The target is a glutaredoxin-like domain from Thermoleophilaceae. Its binding site spans helices, strands and loops, and mixes hydrophobic side chains with charged ones. The binder is a nanobody, numbered sequentially along its chain. All structures and binding outcomes here come from computation, not measurement.

Target sequence: MTGEELVFVGKAGCHLCLERAEWVRAAARSRGLRLVELDASLDPALERLYGRRVPVLLHRERVLAELDFGPDELASALDRLIA

Starting nanobody: QVQLVESGGGLVQAGDSLRLSCAASGRTDGIRAMGWFRQAPGKERERVASINSIIGYTDYADSVKGRFTISRDNAKRTLYLQMNTLKPEDTAVYYCAAVSRNFNAYWGQGTQVTVSS

Folding the sequences together gives this model.
Amino acid sequence: MTGEELVFVGKAGCHLCLERAEWVRAAARSRGLRLVELDASLDPALERLYGRRVPVLLHRERVLAELDFGPDELASALDRLIA
Amino acid sequence: QVQLVESGGGLVQAGDSLRLSCAASGRTDGIRAMGWFRQAPGKERERVASINSIIGYTDYADSVKGRFTISRDNAKRTLYLQMNTLKPEDTAVYYCAAVSRNFNAYWGQGTQVTVSS
Repeated sequence: MTGEELVFVGKAGCHLCLERAEWVRAAARSRGLRLVELDASLDPALERLYGRRVPVLLHRERVLAELDFGPDELASALDRLIA
Repeated sequence: QVQLVESGGGLVQAGDSLRLSCAASGRTDGIRAMGWFRQAPGKERERVASINSIIGYTDYADSVKGRFTISRDNAKRTLYLQMNTLKPEDTAVYYCAAVSRNFNAYWGQGTQVTVSS
């Protein structure tokens, strides 16, 4: 990863993840941002770092949004990123 | 909804190579990541290797780096694990796992790999 993409981390069984992943996918696509999706279920390092914090959206290893974020919060974070 | 079937396990000698296959069937169009796990008798199951299905990003456990290679053939819906320079400590049941874009996890029933010294 070059550090320029958005990184979304989820895991199997995460009730908050599906709806937020759909929001993140749409918001990234509409802004021309590249998105990498990772899963903590298959990666012990991700599980240790983010397993209790999923869903997590990152850019350059900084958290833009996590857990129970809403669509307006997401849009604001992404708009600040590309401004 | 997704079935995973491993094959290619067996009894080999230390230093040998072996290639495991994992055939995926059912609703496989939503699988975003796959991986290989293993469990030796009396030990916890550990991740061996994983691959992100969209961008091909791979990662490996330290104990297998340089010896094992994960790969995928999307047309055949098959995940592979090439295991070179096998050691007795690689002896385990090897499991294929997959995670969908809807955050469901699927597991195969496993294939035994036994490496004699």

In the starting model, the binder's CDR3 reaches the target around residues 8 to 25 and also touches D39 and L42. CDR1 faces the target's acidic E37 and D39, while CDR2 and the framework lie along target residues 36 to 44. Each design is built on the running best, initially this starting nanobody, and compared with it.

With F to I at position 103 in place, the binder appears to underperform the running best by a wide margin. In CDR3, F103 nestles among the target's F8, G10, K11, C17, L18 and A21, and its backbone hydrogen-bonds to that of G13. Isoleucine yields no reliable pose, so its contacts are unknown. A branched side chain probably cannot fill the space that suits a flat ring.

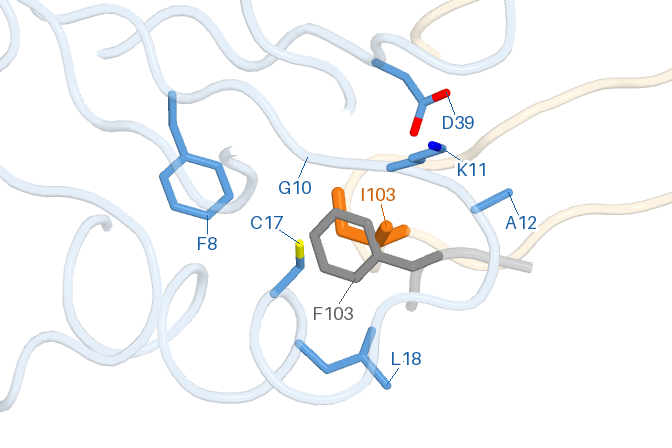
F to I at position 103, with the old side chain gray, the new one orange, and target residues including F8, C17 and L18 blue. In every panel, a dashed line is a polar contact in that particular model; the text goes by what most predictions agree on, which may be fewer bonds.

The binder with A to P at position 33 is predicted to fall far below the running best. A33, in CDR1, only grazes the target's L42, and the proline variant cannot be placed with confidence. So little contact explains little. Proline restricts the backbone and removes an amide hydrogen, which may disturb the loop.

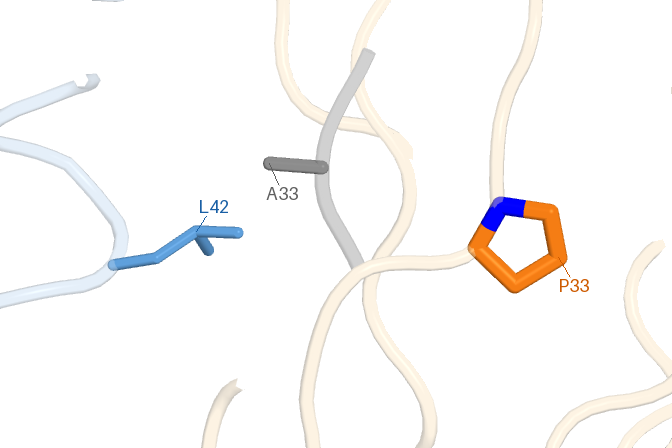
A to P at position 33 near the target's L42, with the variant laid onto the earlier design's pose.

One would expect the variant with F to L at position 103 to bind much more weakly than the running best. Again, phenylalanine's broad contact around the target's C17 and L18 gives way to an uncertain pose. Leucine branches farther from the backbone than isoleucine, yet neither serves, suggesting that hydrophobicity alone is insufficient here.

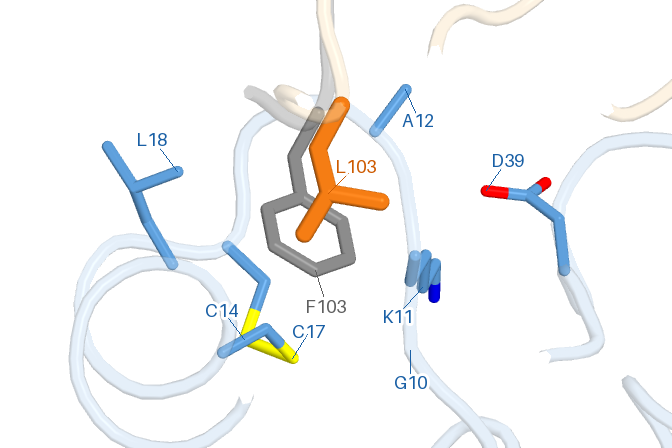
F to L at position 103, beside the target's G10, K11, C17 and L18.

Given N to T at position 52, the binder is predicted to bind about as before. N52, in CDR2, hydrogen-bonds to the backbone of the target's E37, whereas threonine only brushes E37 and L38. The binder's R32 gains packing on the target's D39. The lost bond seems either modest in value or compensated, and the running best stays.

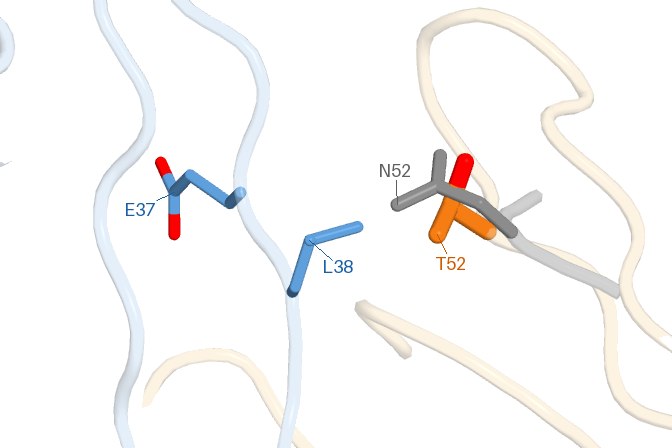
N to T at position 52, next to the target's E37 and L38.

For V to N at position 99 together with N to D at position 102, predicted affinity drops sharply. Both sit in CDR3, where V99 rests against the target's D39 and L42 and N102 lightly touches L18. No dependable pose emerges. A polar group against leucine could be costly, as could added negative charge near an acidic site, but the two replacements cannot be judged separately.

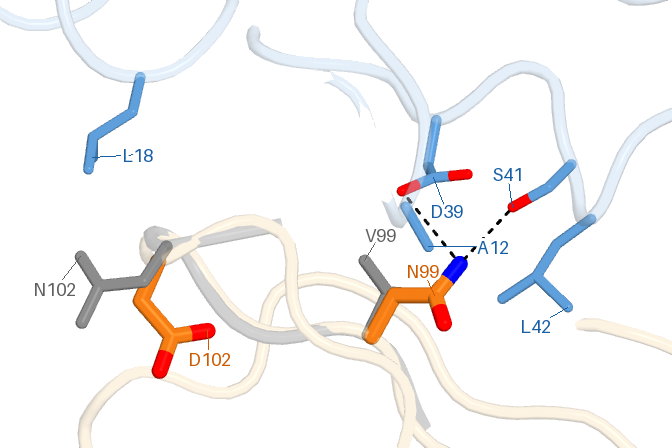
V to N at position 99 and N to D at position 102, with the target's L18, D39 and L42.

With N to S at position 104 in place, the binder appears to match the running best. This CDR3 asparagine hardly reaches the target's A12, and serine keeps no consistent contact. The side chain seems peripheral, and the replacement is not kept.

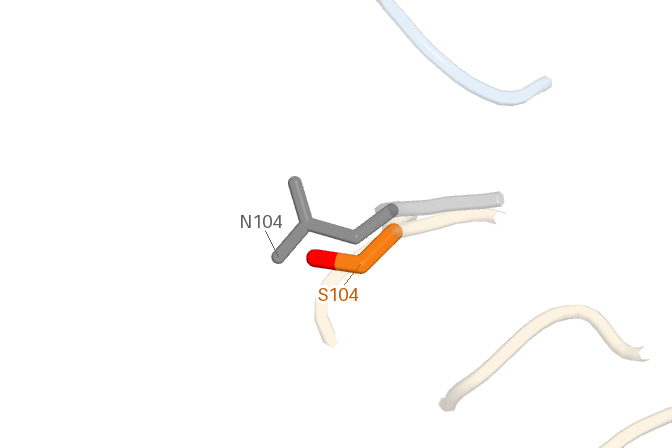
N to S at position 104, with no target residue close enough to be drawn.

The binder with S to G at position 50 is modelled as roughly equal to the running best. Both residues just skim the target's L42 from CDR2. The binder's R32 gains packing on the target's D39, and framework residue R47 gains a hydrogen bond to the L42 backbone. Extra contacts need not mean a better design, and serine stays.

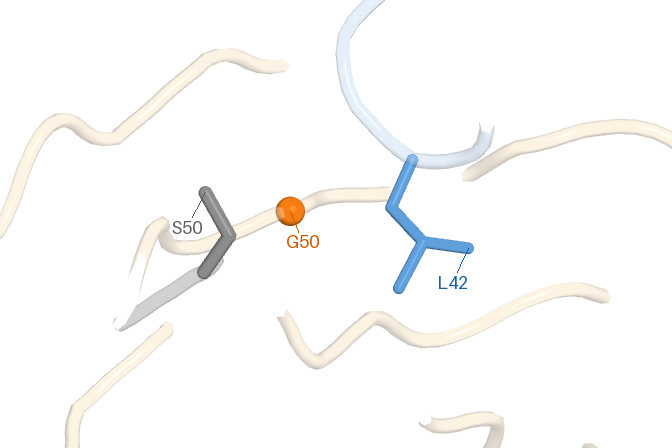
S to G at position 50, beside the target's L42.

One would expect the variant with R to H at position 32 to bind about as tightly as the running best. In CDR1, R32 forms salt bridges with the target's E37 and D39 but also lies near its positively charged R25. The shorter, mostly neutral histidine makes only glancing contact with the acids. Attraction and repulsion may be lost together, leaving little net change. Arginine is retained.

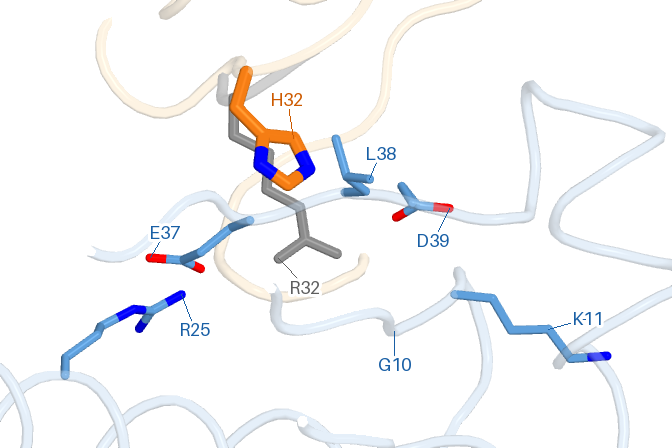
R to H at position 32, near the target's R25, E37 and D39.

Given D to W at position 59, the binder is predicted to bind more readily. D59, in CDR2, holds a negative charge close to the target's D43. Tryptophan removes that pairing and lays a broad ring against D43 and P44, so both relieved repulsion and new packing plausibly help. The binder's R47 and N52 also gain hydrogen bonds to the target backbone at S41 and D39, respectively, and its I55 gains packing on L38. This becomes the running best.

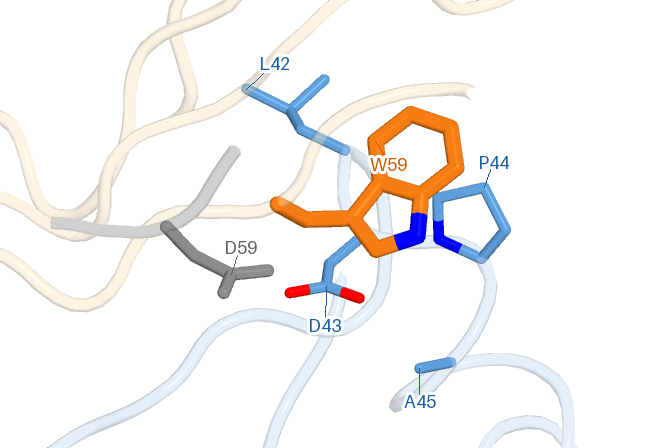
D to W at position 59, against the target's D43 and P44.

For R to K at position 101, predicted affinity goes down. R101, in CDR3, packs against the target's R25 despite their like charges, and its backbone hydrogen-bonds to that residue. Lysine keeps the bond but loses both the packing and the close approach of charges. The binder's R32 and I55 also lose contacts with the target's L38. Flat guanidinium groups can stack on each other, which may be what lysine cannot reproduce.

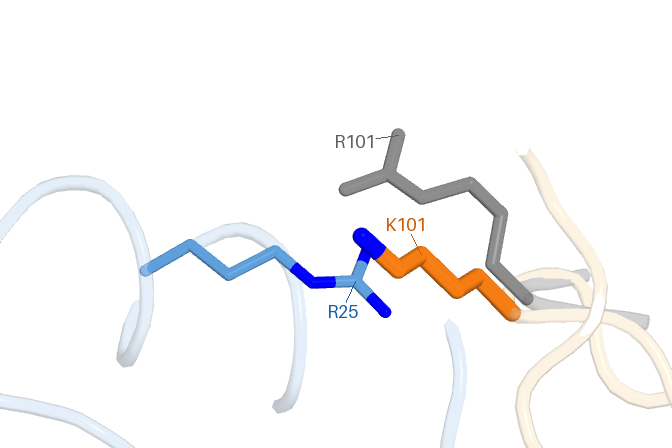
R to K at position 101, facing the target's R25.

With F to Y at position 103 in place, the binder appears to fall well short of the running best. Tyrosine keeps most of the ring's contacts but loses the target's F8 and the backbone bond to G13. The binder's R32 trades its bond to the target's L38 for packing on E37 and D39, and V99 loses the target's A12. The added hydroxyl may be too bulky or too polar for this pocket.

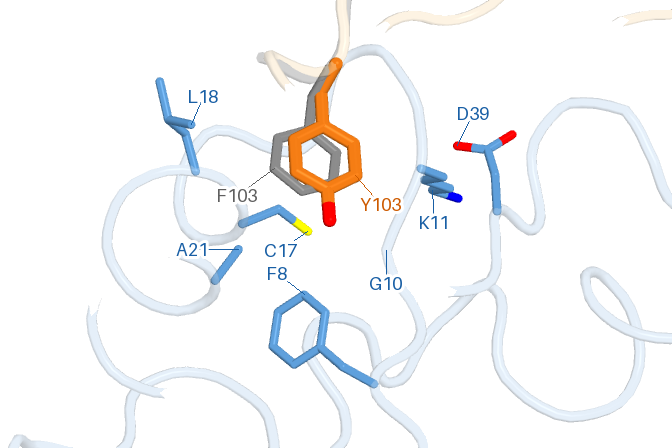
F to Y at position 103, among the target's F8, G10, C17, L18 and A21.

The binder with A to F at position 105 is predicted to outbind the running best. Alanine, in CDR3, scarcely meets the target's A12, while phenylalanine spans A12, S41 and L42. The binder's R32 also gains packing on the target's D39. A larger hydrophobic side chain seems to use space that alanine leaves empty. This design, carrying W59 and F105, becomes the running best.

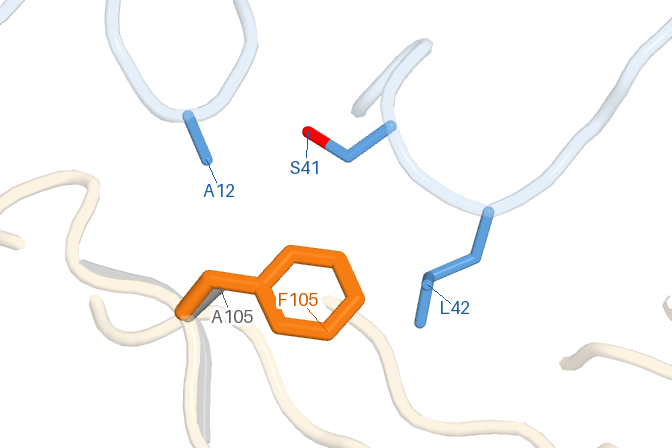
A to F at position 105, with the target's A12, S41 and L42.

One would expect the variant with F to Y at position 103, now alongside F105, to bind far more weakly than the running best. The ring loses the target's A21, and the binder's R32 loses its bond to L38 and its salt bridge to D39 while gaining packing on E37. The same outcome in two backgrounds strengthens the inference that the hydroxyl fits poorly.

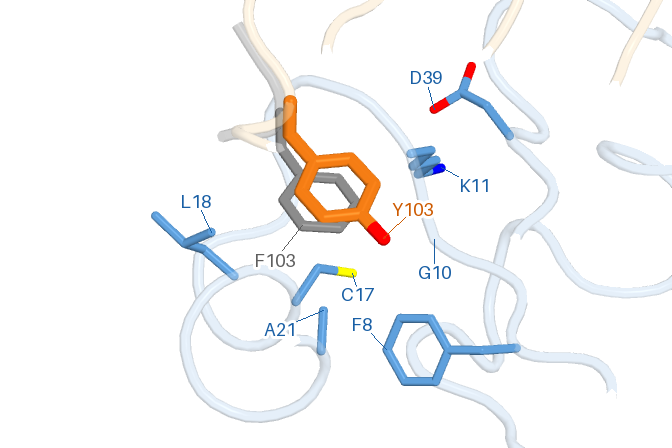
F to Y at position 103 in the F105 background, near the target's C17, L18, A21 and D39.

Given W to D at position 59, the binder is predicted to bind less readily. Packing on the target's D43 and P44 disappears, the like charges face each other again, and the binder's R47 loses its bond to the target's S41 backbone. This reversal supports a contribution from W59 even with F105 present, and tryptophan stays.

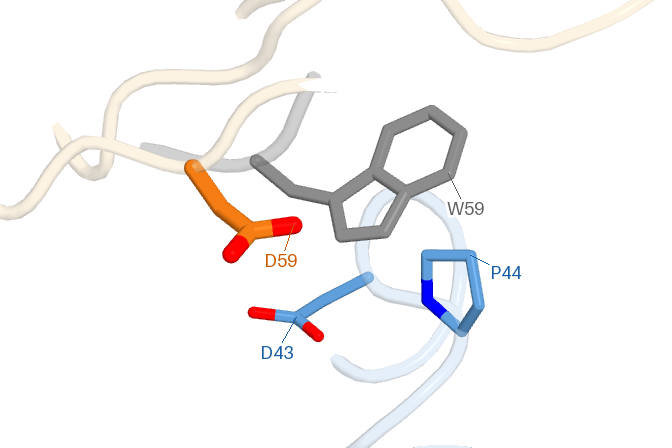
W to D at position 59, beside the target's D43 and P44.

For S to T at position 50, predicted affinity falls steeply. In the running best, S50 now packs on the target's L42 and hydrogen-bonds to its backbone, and threonine does both too, so local contacts do not explain the drop. The binder's R32, however, loses its hold on the target's L38 and D39 and packs on E37. Since glycine is tolerated in the starting background, the extra methyl may crowd a tight spot and shift the binder.

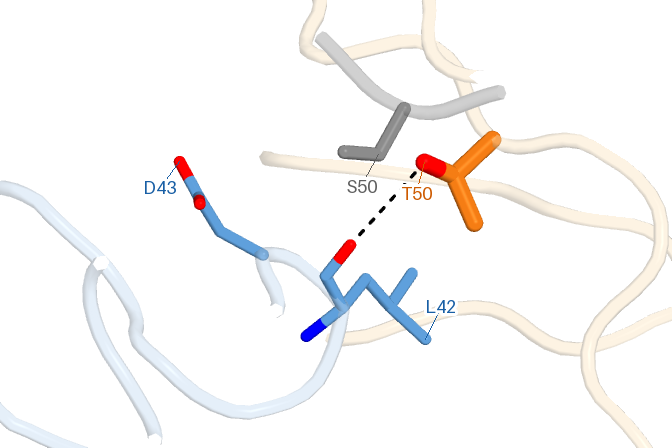
S to T at position 50, next to the target's L42 and D43.

With F to G at position 103 in place, the binder appears to trail the running best by a long way. Glycine gives up all the ring's packing and merely brushes the target's A12 and G13. The binder's R32, R101 and F105 lose contacts with the target's L38, R25 and A12, respectively. The ring probably helps position its neighbours as well as filling the pocket.

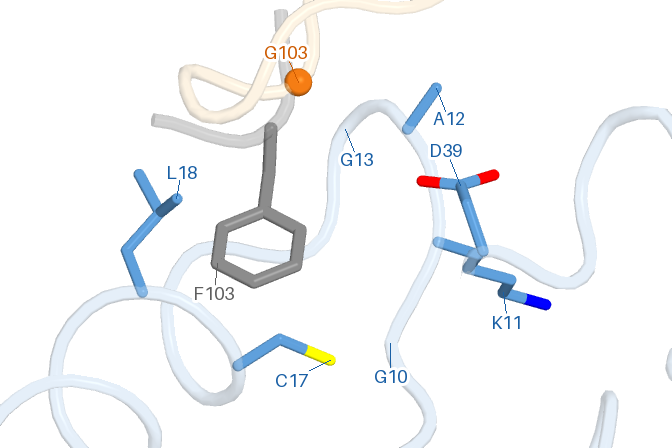
F to G at position 103, with the target's A12, G13, C17 and L18.

The binder with I to V at position 55 and F to L at position 105 is predicted to outbind the running best. I55, in CDR2, packs on the target's V36 and L38, while valine holds no lasting contact. L105 touches the target's A12 and L42 only lightly, though the binder's A97 gains packing on L42. These mostly reduced contacts do not explain the gain, and neither replacement can be credited alone. Both are carried forward.

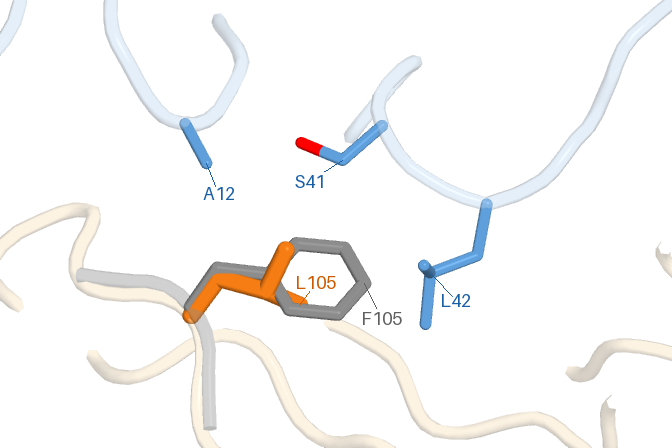
F to L at position 105, near the target's A12, S41 and L42.

This design is the overall best. It differs from the start by V55, W59 and L105, has a confidently modelled interface, and is predicted to bind far better.

Best design: QVQLVESGGGLVQAGDSLRLSCAASGRTDGIRAMGWFRQAPGKERERVASINSIVGYTWYADSVKGRFTISRDNAKRTLYLQMNTLKPEDTAVYYCAAVSRNFNLYWGQGTQVTVSS

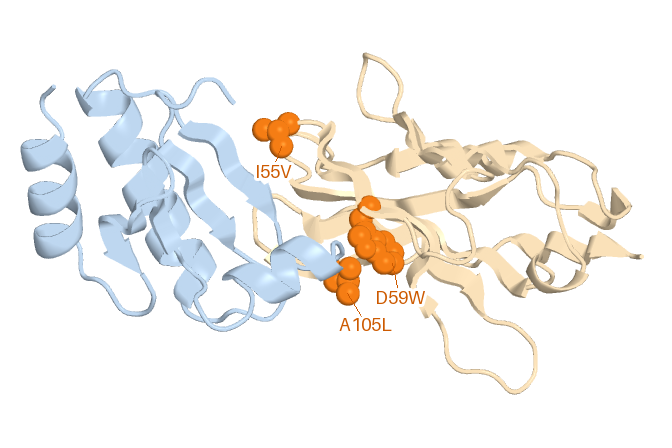
The whole final complex, with the target pale blue, the binder pale orange, and side chains that differ from the start as orange spheres.

For this target, the predictions favor phenylalanine at binder position 103, in the pocket lined by the target's F8, G10, K11, C17, L18 and A21. They favor tryptophan over aspartate at 59, against the target's D43 and P44, and arginine over lysine at 101, against its R25. The target's L42 is surrounded by the binder's F37, S50, A97 and V99, and position 50 seems to need a very small side chain. At 105, phenylalanine is preferred to alanine, and leucine does better still when paired with valine at 55. Positions 32, 52 and 104 each tolerate the one alternative tried.

The predictions argue against aliphatic residues, glycine or tyrosine at 103, a negative charge facing the target's D43, threonine at 50, proline at 33, and the combination of asparagine at 99 with aspartate at 102.